Fitting an antibody to a Sulfuricurvum nucleotidyltransferase

An aspartate sits on a strand in the middle of this site, with hydrophobic side chains and charged groups around it. It belongs to our target, a nucleotidyltransferase family protein from Sulfuricurvum sp., and the binder is an antibody Fv. All structures and binding outcomes here are computed, and none is measured.

Target sequence: MTKQDVLNYLSSHKEKFQKDFGINKIGLFGSFARDQATQYSDIDLVIEMNPKSLERRIAFKKQVESDLNRSSDVGYMSTLRSFIAKEVSKDIIYV

Starting design: VH: EVQLVESGGGLVQPGGSLRLSCAASGFTFSYYRTHWVRQAPGKGLEWVASISEYFNNKYYADSVKGRFTISADTSKNTAYLQMNSLRAEDTAVYYCARGSRKRFWDFDPMGYWGQGTLVTVSS VL: DIQMTQSPSSLSASVGDRVTITCRASQSIFDFLAWYQQKPGKAPKLLIYSASNLQSGVPSRFSGSRSGTDFTLTISSLQPEDFATYYCQQYLGFRYTFGQGTKVEIK

The two are predicted to dock like this:
């Protein structure tokens, strides 16, 4: 599974994710965004979800993991304030 | 090759203080959550404290809140547990543990454990 | 606070027996449940994560399942090296709780 596979998946489901989970923006970062993913790499995503909901974030995460058969780490962009924001902003790709 | 080595345990009087260390190797410390878990003699496991250095977030069990402080020094790849106002019920083996995977937000079990260090609080 | 009620507190079984240990969460924790094995004098070892996923290097005789807030660890054919104490642990959020443990003794 490549960076482009993940980006195509996210782009094609963007409207569904808005409808089902209230997600307004999705960014891919980390090893997939750098074209350095291995068979052990997680899919690293940042989202904007309004209003925030732990249940919807978990449901979204499970949907992505089921559809792509790969573990994911999903967080809110609004929680990035320091070292993480610097790391994420290097590589992030919005869909 | 991931290793966690606890140190700093010992005998201390009630009301005393002790600082535990967890020296880590084989991974980049700041990308993982670090936990302290204790086990009183003949008893079960009890979570004590956790730190997410990446977010500078600290979490404590109610039984130790206000008395214990978790911290980390990323330049030394070391986590600490400062234990103040110690009580007899704090007597336990204290384990350092690390989350299984590199995680920023997702919830993660404790995949790696040190050998433990014994703390005895007694007159 | 999320409570984890584990049962039984101890059991005795023979080599080859099927062993079942249960945990109940006091509220929904989704699949954020782990099982650990602890042998005398040693640190705990992660066996199962996400309720049913086997940790790398753990024998396939171990399995985990979930029904709502009820979680089960099964050892399909008990081996002599499985003599240990087993703990469940919820890891929803950042406040962790363990079950009280189940001591498995070989007859």
């Amino acid at each position: 599974m490549t960076k482009q596979d993940v980006l195509n998946y996210l782009s094609s489901h963007k409207e569904k994710f808005q409808k089902d989970f209230g997600i307004n923006k999705i960014g891919l970062f980390g090893s997939f965004a750098r074209d350095q993913a291995t068979q052990y790499s997680d899919i690293d995503l940042v989202i904007e979800m309004n209003p925030k909901s732990l249940e919807r974030r978990i449901a979204f995460k499970k949907q992505v993991e089921s559809d792509l058969n790969r573990s994911s780490d999903v967080g809110y962009m609004s929680t990035l304030r320091s070292f993480i924001a610097k790391e994420v902003s290097k590589d992030i790709i919005y869909v | 090759e991931v290793q966690l080595v606890e140190s700093g345990g010992g005998l201390v009087q009630p009301g005393g203080s002790l600082r535990l260390s967890c020296a880590a190797s084989g991974f980049t410390f700041s990308y993982y959550r670090t936990h302290w878990v204790r086990q009183a003699p003949g008893k079960g496991l009890e979570w004590v404290a956790s730190i997410s250095e990446y977010f500078n977030n600290k979490y404590y069990a109610d039984s130790v809140k206000g008395r214990f402080t978790i911290s980390a020094d990323t330049s030394k790849n070391t986590a600490y547990l400062q234990m103040n106002s110690l009580r007899a019920e704090d007597t336990a083996v204290y384990y350092c543990a690390r989350g299984s995977r590199k995680r920023f937000w997702d919830f993660d079990p404790m995949g790696y454990w040190g050998q433990g260090t014994l703390v005895t609080v007694s007159s | 606070d999320i409570q984890m009620t584990q049962s039984p507190s101890s059991l005795s079984a023979s080599v080859g027996d099927r062993v079942t240990i249960t945990c109940r969460a006091s509220q929904s924790i989704f699949d954020f449940l782990a099982w650990y094995q602890q042998k005398p004098g040693k640190a705990p070892k992660l066996l199962i994560y996400s309720a049913s996923n086997l940790q790398s290097g753990v024998p396939s005789r171990f399995s985990g399942s979930r029904s709502g807030t009820d979680f089960t660890l099964t050892i399909s054919s008990l081996q002599p090296e499985d003599f240990a104490t087993y703990y469940c642990q919820q890891y929803l959020g950042f406040r962790y709780t363990f079950g009280q443990g189940t001591k498995v003794e070989i007859k």

Numbering runs sequentially along each chain, without an antibody numbering scheme. That aspartate is the target's Asp73, and the heavy-chain CDR-H3 loop lies against it, hydrogen bonding through its backbone. The light-chain CDR-L1 loop meets a nearby target helix carrying Ile58 and Lys62. Each mutant is made from, and compared with, the best design so far.

Does changing heavy-chain phenylalanine 107 to methionine and light-chain aspartate 31 to glutamine make the association less stable? Result: yes, it is predicted to be far less stable. Heavy-chain Phe107, in CDR-H3, rests against the target's Leu54, while light-chain Asp31, in CDR-L1, forms a salt bridge with the target's Lys62. The mutant cannot be placed reliably on the target. Losing the ring, the charge or both could be responsible.

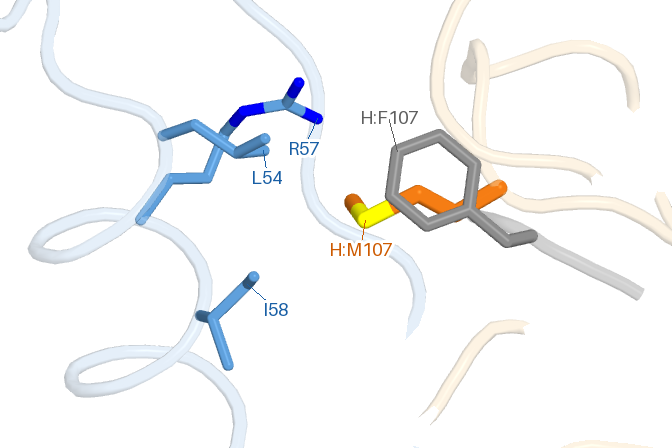
Heavy-chain phenylalanine 107 to methionine near the target's Leu54, Arg57 and Ile58, with the old side chain gray, the new one orange and target residues blue. Throughout, dashed lines are the polar contacts of just the one model drawn; the text counts only contacts that most of the models share.

Is heavy-chain arginine 103 to tryptophan, with light-chain phenylalanine 32 to leucine, expected to enhance or reduce affinity? Result: it is expected to reduce it sharply. Heavy-chain Arg103 pairs with the target's Asp42, hydrogen bonds to Ser71 and leans on Asp73, and light-chain Phe32 covers the target's Ile58. No dependable binding arrangement emerges. Tryptophan cannot replace the salt bridge, though the smaller leucine may also contribute.

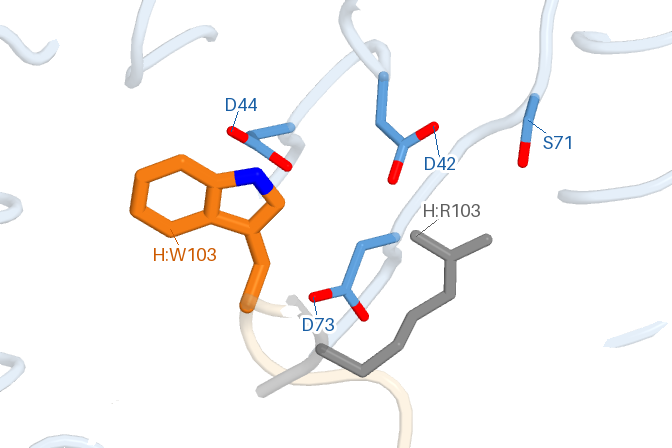
Heavy-chain arginine 103 to tryptophan, laid onto the earlier design's pose, near the target's Asp42, Asp44, Ser71 and Asp73.

Is heavy-chain arginine 101 to glutamate likely to harm binding? Result: yes, the prediction is that it does great harm. This CDR-H3 arginine hydrogen bonds to the backbone of the target's Tyr40 and forms a salt bridge with Asp42. Reversing the charge probably turns attraction into repulsion, and the modelled complex becomes uncertain.

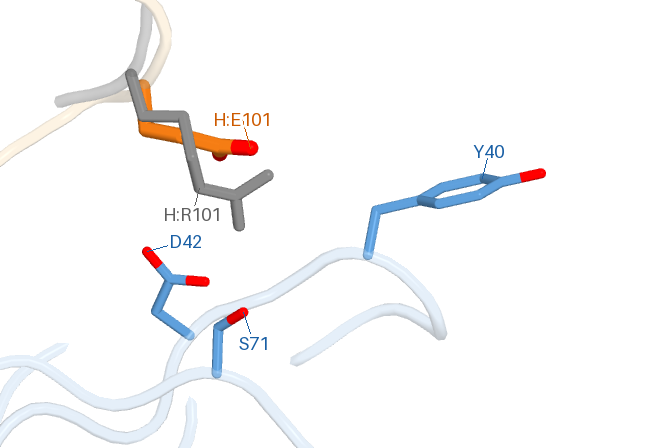
Heavy-chain arginine 101 to glutamate near the target's Tyr40, Asp42 and Ser71.

Is light-chain aspartate 31 to phenylalanine predicted to strengthen or weaken binding? Result: it is predicted to weaken it greatly. A phenyl ring offers the target's Lys62 no countercharge, and the mutant has no trustworthy placement. With this mutation standing alone, the lost salt bridge is the likeliest explanation.

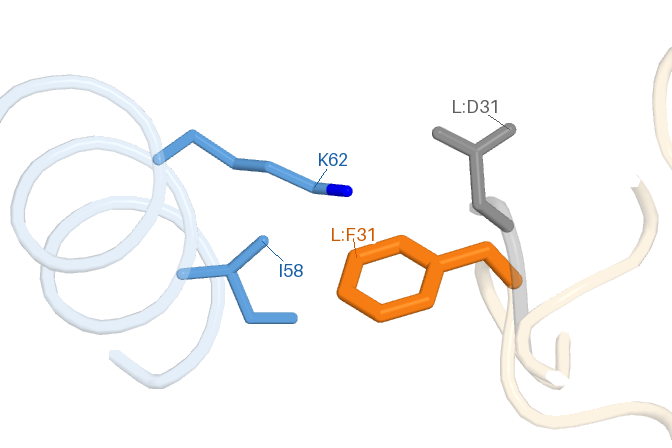
Light-chain aspartate 31 to phenylalanine near the target's Ile58 and Lys62.

Would three heavy-chain mutations, arginine 103 to lysine, phenylalanine 104 to tryptophan and phenylalanine 107 to tyrosine, disrupt binding? Result: yes, predicted binding falls. Heavy-chain Lys103 gives up the target's Asp42 and Ser71, bonding to the Ser72 backbone and sitting near the like-charged Lys61. Heavy-chain Trp104 keeps the old contacts with the target's Phe29 and Asp73 and adds Ile84.

Heavy-chain Tyr107 leaves the target's Leu54, which light-chain Phe30 picks up, and heavy-chain Trp105 loses its backbone bond to the target's Asp73. The losses seem to outweigh the gains, but no single mutation can be blamed.

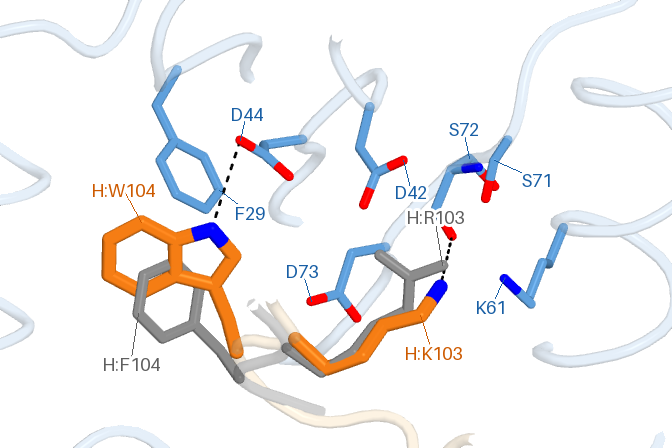
Heavy-chain phenylalanine 104 to tryptophan and arginine 103 to lysine near the target's Phe29, Asp42, Lys61, Ser72 and Asp73.

If only gains in binding count, does the heavy-chain set of phenylalanine 55 to serine, phenylalanine 104 to proline and tryptophan 105 to phenylalanine qualify? Result: it does, as predicted binding goes up, and all three carry forward. Heavy-chain Phe105 takes over the tryptophan's place against the target's Phe29, Val46, Leu80 and the strand from Asp73 to Gly75. It keeps the backbone bond to Asp73, drops a hydrogen bond to Thr79 and adds contact with Tyr76.

Heavy-chain position 55, in CDR-H2, only grazes the target before and after. Heavy-chain Pro104 loses the target's Phe29 and the backbone bond to Asp73, and heavy-chain Arg103 lets go of the target's Ser71. A better fit at 105 may offset these losses, but this mutant cannot establish that.

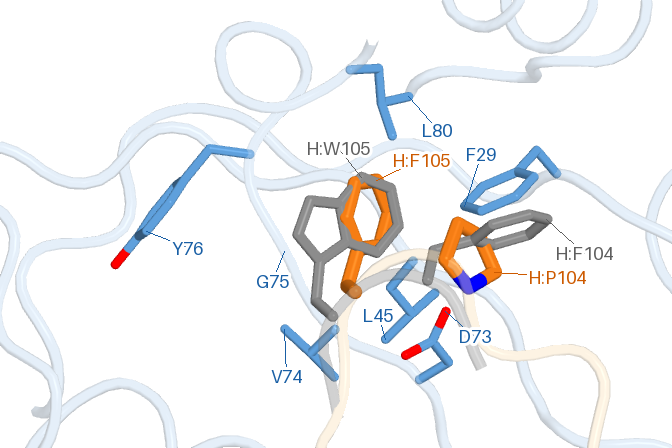
Heavy-chain tryptophan 105 to phenylalanine and phenylalanine 104 to proline near the target's Phe29, Asp73, Tyr76 and Leu80.

Does changing heavy-chain serine 30 to glycine and tyrosine 31 to valine destabilize the association? Result: no, predicted stability is about the same, and neither is kept. In CDR-H1, the serine brushes the target's Ile84 and the tyrosine lies against it. Neither replacement makes lasting contact, which suggests this edge contributes little.

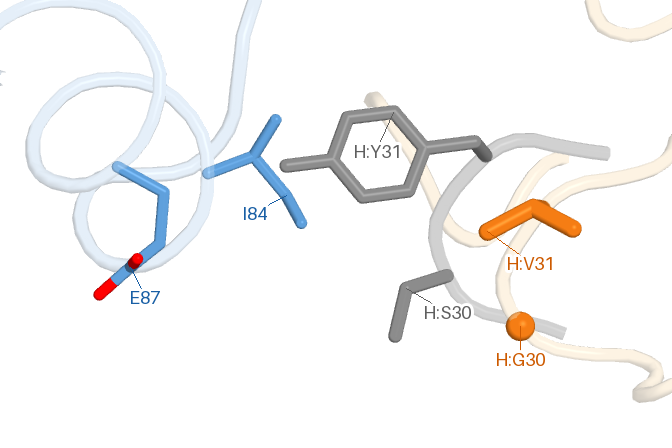
Heavy-chain tyrosine 31 to valine and serine 30 to glycine near the target's Ile84 and Glu87.

Should heavy-chain proline 104 to tyrosine, with aspartate 106 to leucine, enhance or reduce affinity? Result: it is expected to enhance it, and this becomes the best design so far. Where proline only skims the surface, heavy-chain Tyr104 reaches the target's Phe29, Asp44, Ile84 and Val88. It also restores the backbone bond to Asp73, which proline has no amide hydrogen to donate.

Heavy-chain Leu106 gives up a salt bridge with the target's Lys61 but still lies against that residue and keeps its own backbone bond to Asp73. It also removes a negative charge from beside Asp73. Either mutation, or both, could supply the gain.

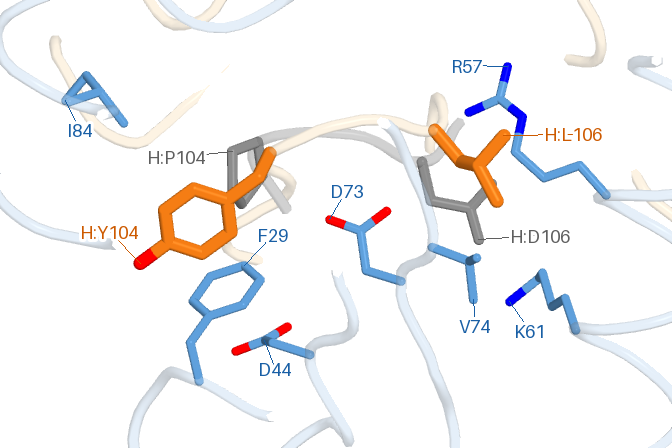
Heavy-chain aspartate 106 to leucine and proline 104 to tyrosine near the target's Phe29, Asp44, Lys61, Asp73 and Ile84.

Is heavy-chain glutamate 53 to arginine likely to be harmful? Result: no, it is predicted to help binding, and it carries forward. The CDR-H2 glutamate forms a salt bridge with the target's Arg81. Arginine sacrifices that, keeps the backbone hydrogen bond to Arg81, and lies against the target's Phe83 and Ile84. Light-chain Phe30 also gains the target's Leu54. The added packing appears to be worth more than the charge pair.

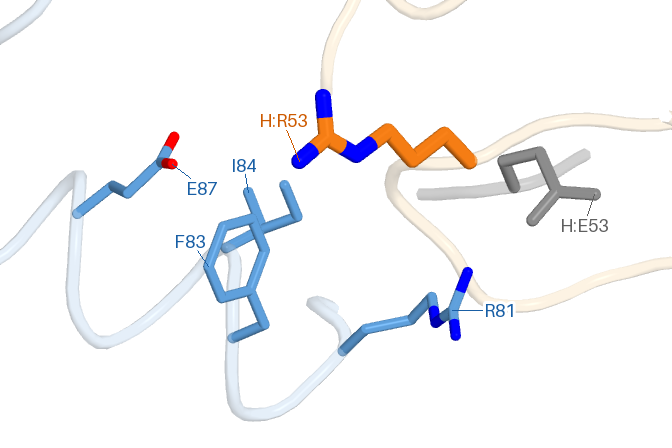
Heavy-chain glutamate 53 to arginine near the target's Arg81, Phe83, Ile84 and Glu87.

Does heavy-chain phenylalanine 105 to valine strengthen or weaken binding? Result: it is predicted to weaken it drastically. The ring occupies a pocket between the target's Phe29, Val46, Leu80 and the Asp73 strand. Valine is probably too short to fill it, and the mutant finds no convincing position on the target.

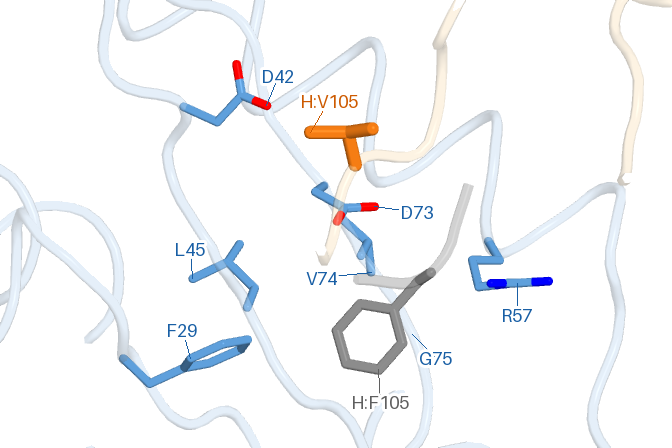
Heavy-chain phenylalanine 105 to valine, laid onto the earlier design's pose, near the target's Phe29, Leu45, Asp73, Val74 and Gly75.

Would heavy-chain phenylalanine 105 to tryptophan disrupt binding? Result: yes, severely, according to the prediction. The starting residue returns to the same pocket and hydrogen bonds to the target's Thr79 and the Tyr76 backbone, but the backbone bond to Asp73 goes. Heavy-chain Leu106 loses the target's Ile58 and light-chain Phe30 loses Leu54, although light-chain Phe32 gains Lys61. In the loop as it now stands, the larger ring seems to shift its neighbors.

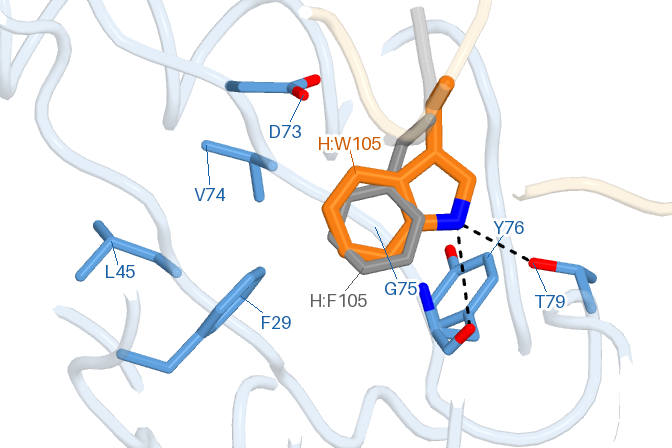
Heavy-chain phenylalanine 105 to tryptophan near the target's Phe29, Asp73, Tyr76 and Thr79.

Does light-chain leucine 92 to aspartate qualify as an improvement? Result: it doesn't, as predicted binding drops steeply. This CDR-L3 leucine has only glancing contact with the target's Leu54. Aspartate makes no stable contact, and heavy-chain Leu106 slips off the target's Ile58. A charge may be unwelcome by this hydrophobic patch, though the contacts hardly explain so large a drop.

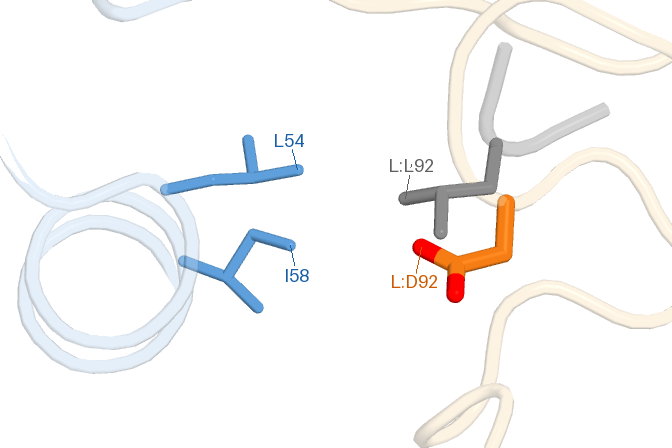
Light-chain leucine 92 to aspartate near the target's Leu54 and Ile58.

Does changing heavy-chain tyrosine 104 to leucine and light-chain aspartate 31 to threonine make the association less stable? Result: yes, the modelled association is much less stable. Heavy-chain Leu104 keeps the target's Phe29, Ile84 and the backbone bond to Asp73, but trades Asp44 for Leu80. Light-chain Thr31 offers the target's Lys62 a hydrogen bond in place of a salt bridge. Heavy-chain Leu106 also loses the target's Ile58 and its backbone bond to Asp73. The weaker pairing with Lys62 may matter, but the two mutations cannot be separated here.

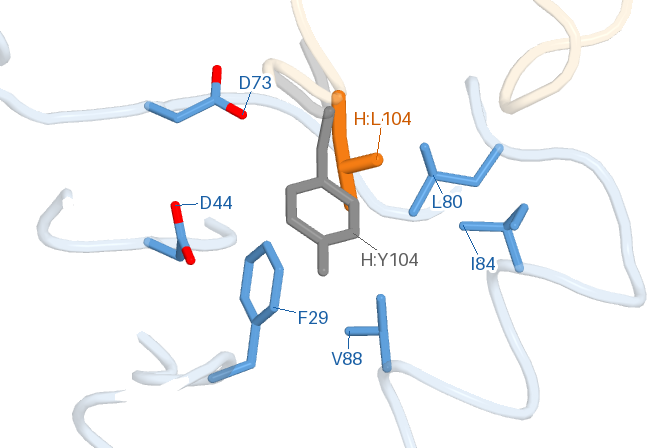
Heavy-chain tyrosine 104 to leucine near the target's Phe29, Asp44, Asp73, Leu80 and Ile84.

Is heavy-chain asparagine 56 to tyrosine, with light-chain phenylalanine 32 to lysine, expected to enhance or reduce affinity? Result: a large reduction is expected. The CDR-H2 asparagine touches and hydrogen bonds to the target's Arg81, while tyrosine holds no contact. Light-chain Lys32 abandons the target's Ile58 and brings positive charge near Lys61. Heavy-chain Phe105 and Leu106 also lose the target's Tyr76 and Ile58, respectively. Both mutations plausibly cost something.

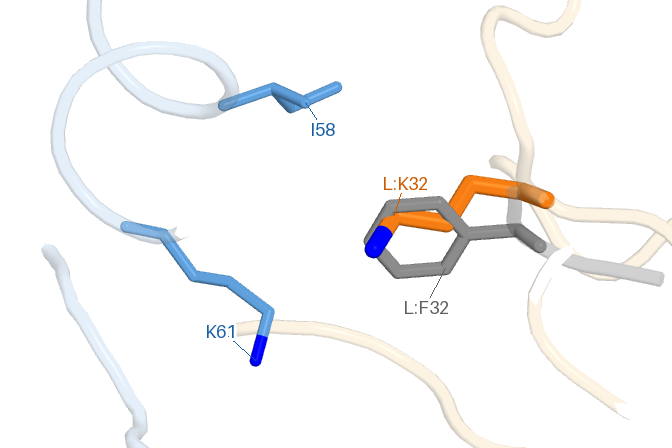
Light-chain phenylalanine 32 to lysine near the target's Ile58 and Lys61.

Is heavy-chain arginine 103 to lysine, with light-chain leucine 92 to tryptophan, likely to harm binding? Result: yes, heavy damage is predicted. This time heavy-chain Lys103 keeps the salt bridge to the target's Asp42 and the contact with Asp73, while its hydrogen bond moves from Ser71 to the Ser72 backbone. Light-chain Trp92 gains packing with the target's Leu54 and Ile58, but light-chain Phe30 loses Leu54. These modest exchanges leave the size of the loss unexplained.

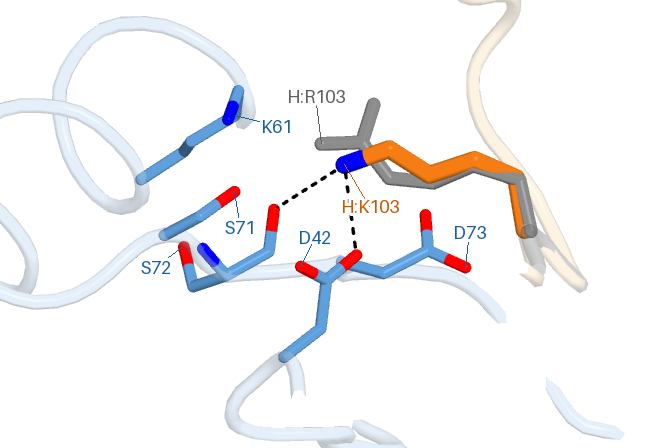
Heavy-chain arginine 103 to lysine near the target's Asp42, Lys61, Ser71, Ser72 and Asp73.

Is heavy-chain phenylalanine 105 to leucine predicted to strengthen or weaken binding? Result: it is predicted to weaken it a great deal. Leucine keeps much of the pocket and the backbone bond to the target's Asp73, but exchanges Tyr76 and Leu80 for Thr79 and Ile84. Heavy-chain Tyr54 loses its backbone bond to the target's Arg81, Tyr104 loses the target's Ile84, and Leu106 loses the target's Ile58. Alongside valine and tryptophan, this suggests the pocket selects for shape as well as hydrophobicity.

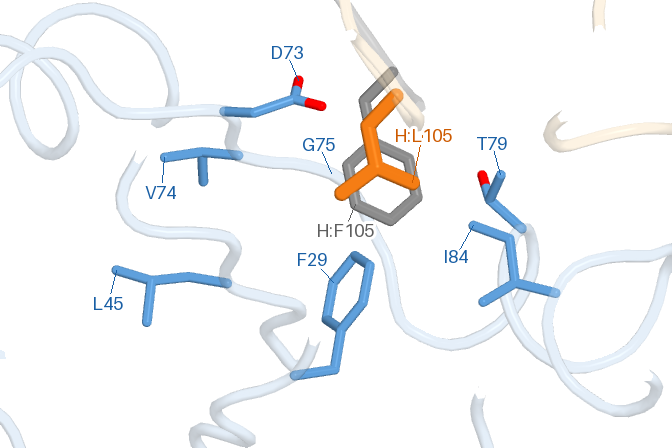
Heavy-chain phenylalanine 105 to leucine near the target's Phe29, Asp73, Thr79 and Ile84.

Would heavy-chain leucine 106 to lysine disrupt binding? Result: yes, predicted binding declines. Leucine lies against the target's Ile58 and Lys61 and bonds through its backbone to Asp73, whereas lysine merely brushes Asp73. Heavy-chain Phe107 picks up the target's Ile58 and Lys61, but heavy-chain Phe105 loses the target's Val46. A positive side chain is probably a poor match for a spot beside Lys61.

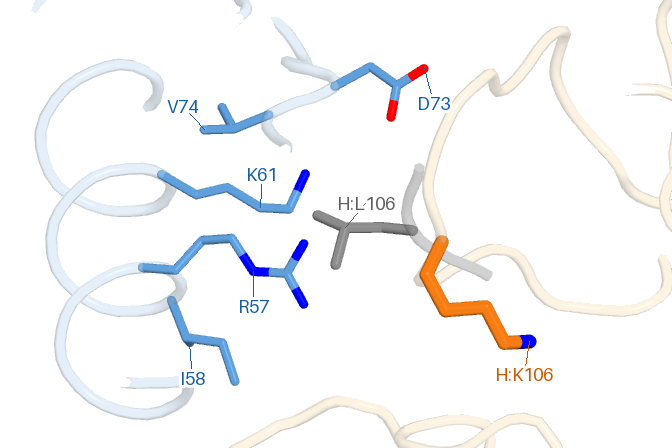
Heavy-chain leucine 106 to lysine near the target's Arg57, Ile58, Lys61 and Asp73.

The best design overall is the one that gains heavy-chain Arg53, on top of Ser55, Tyr104, Phe105 and Leu106, with the light chain unchanged. It is predicted to bind far better than the starting design, and its interface is modelled with confidence.

Final design: VH: EVQLVESGGGLVQPGGSLRLSCAASGFTFSYYRTHWVRQAPGKGLEWVASISRYSNNKYYADSVKGRFTISADTSKNTAYLQMNSLRAEDTAVYYCARGSRKRYFLFDPMGYWGQGTLVTVSS VL: DIQMTQSPSSLSASVGDRVTITCRASQSIFDFLAWYQQKPGKAPKLLIYSASNLQSGVPSRFSGSRSGTDFTLTISSLQPEDFATYYCQQYLGFRYTFGQGTKVEIK

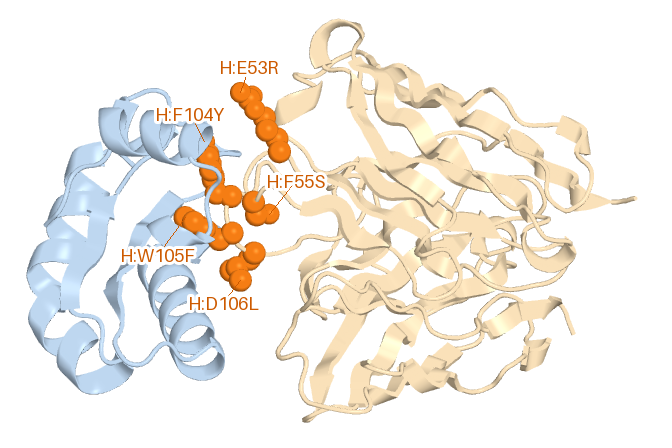
The whole final complex, with the target pale blue, the binder pale orange and the side chains that differ from the start as orange spheres.

For this target, the predictions favor a CDR-H3 whose positions 104 to 106 all hydrogen bond through their backbones to the target's Asp73. Heavy-chain 105 does best with phenylalanine in the Phe29 pocket, where valine, leucine and tryptophan all fare much worse. Tyrosine at heavy-chain 104 and leucine at 106 are favored as a pair.

Around that core, the predictions favor arginines at heavy-chain 101 and 103 facing the target's Asp42, and aspartate at light-chain 31 facing its Lys62, though the evidence for 103 comes only from combined mutations. Heavy-chain Arg53 suits the target's Phe83 and Ile84, and the best design retains heavy-chain Asn56 by the target's Arg81 and light-chain Phe30 and Phe32 over its Ile58. Heavy-chain 30 and 31 look tolerant. The things to avoid are negative charge at heavy-chain 101 or light-chain 92, positive charge at heavy-chain 106 and perhaps light-chain 32, and any loss of the salt bridge to the target's Lys62.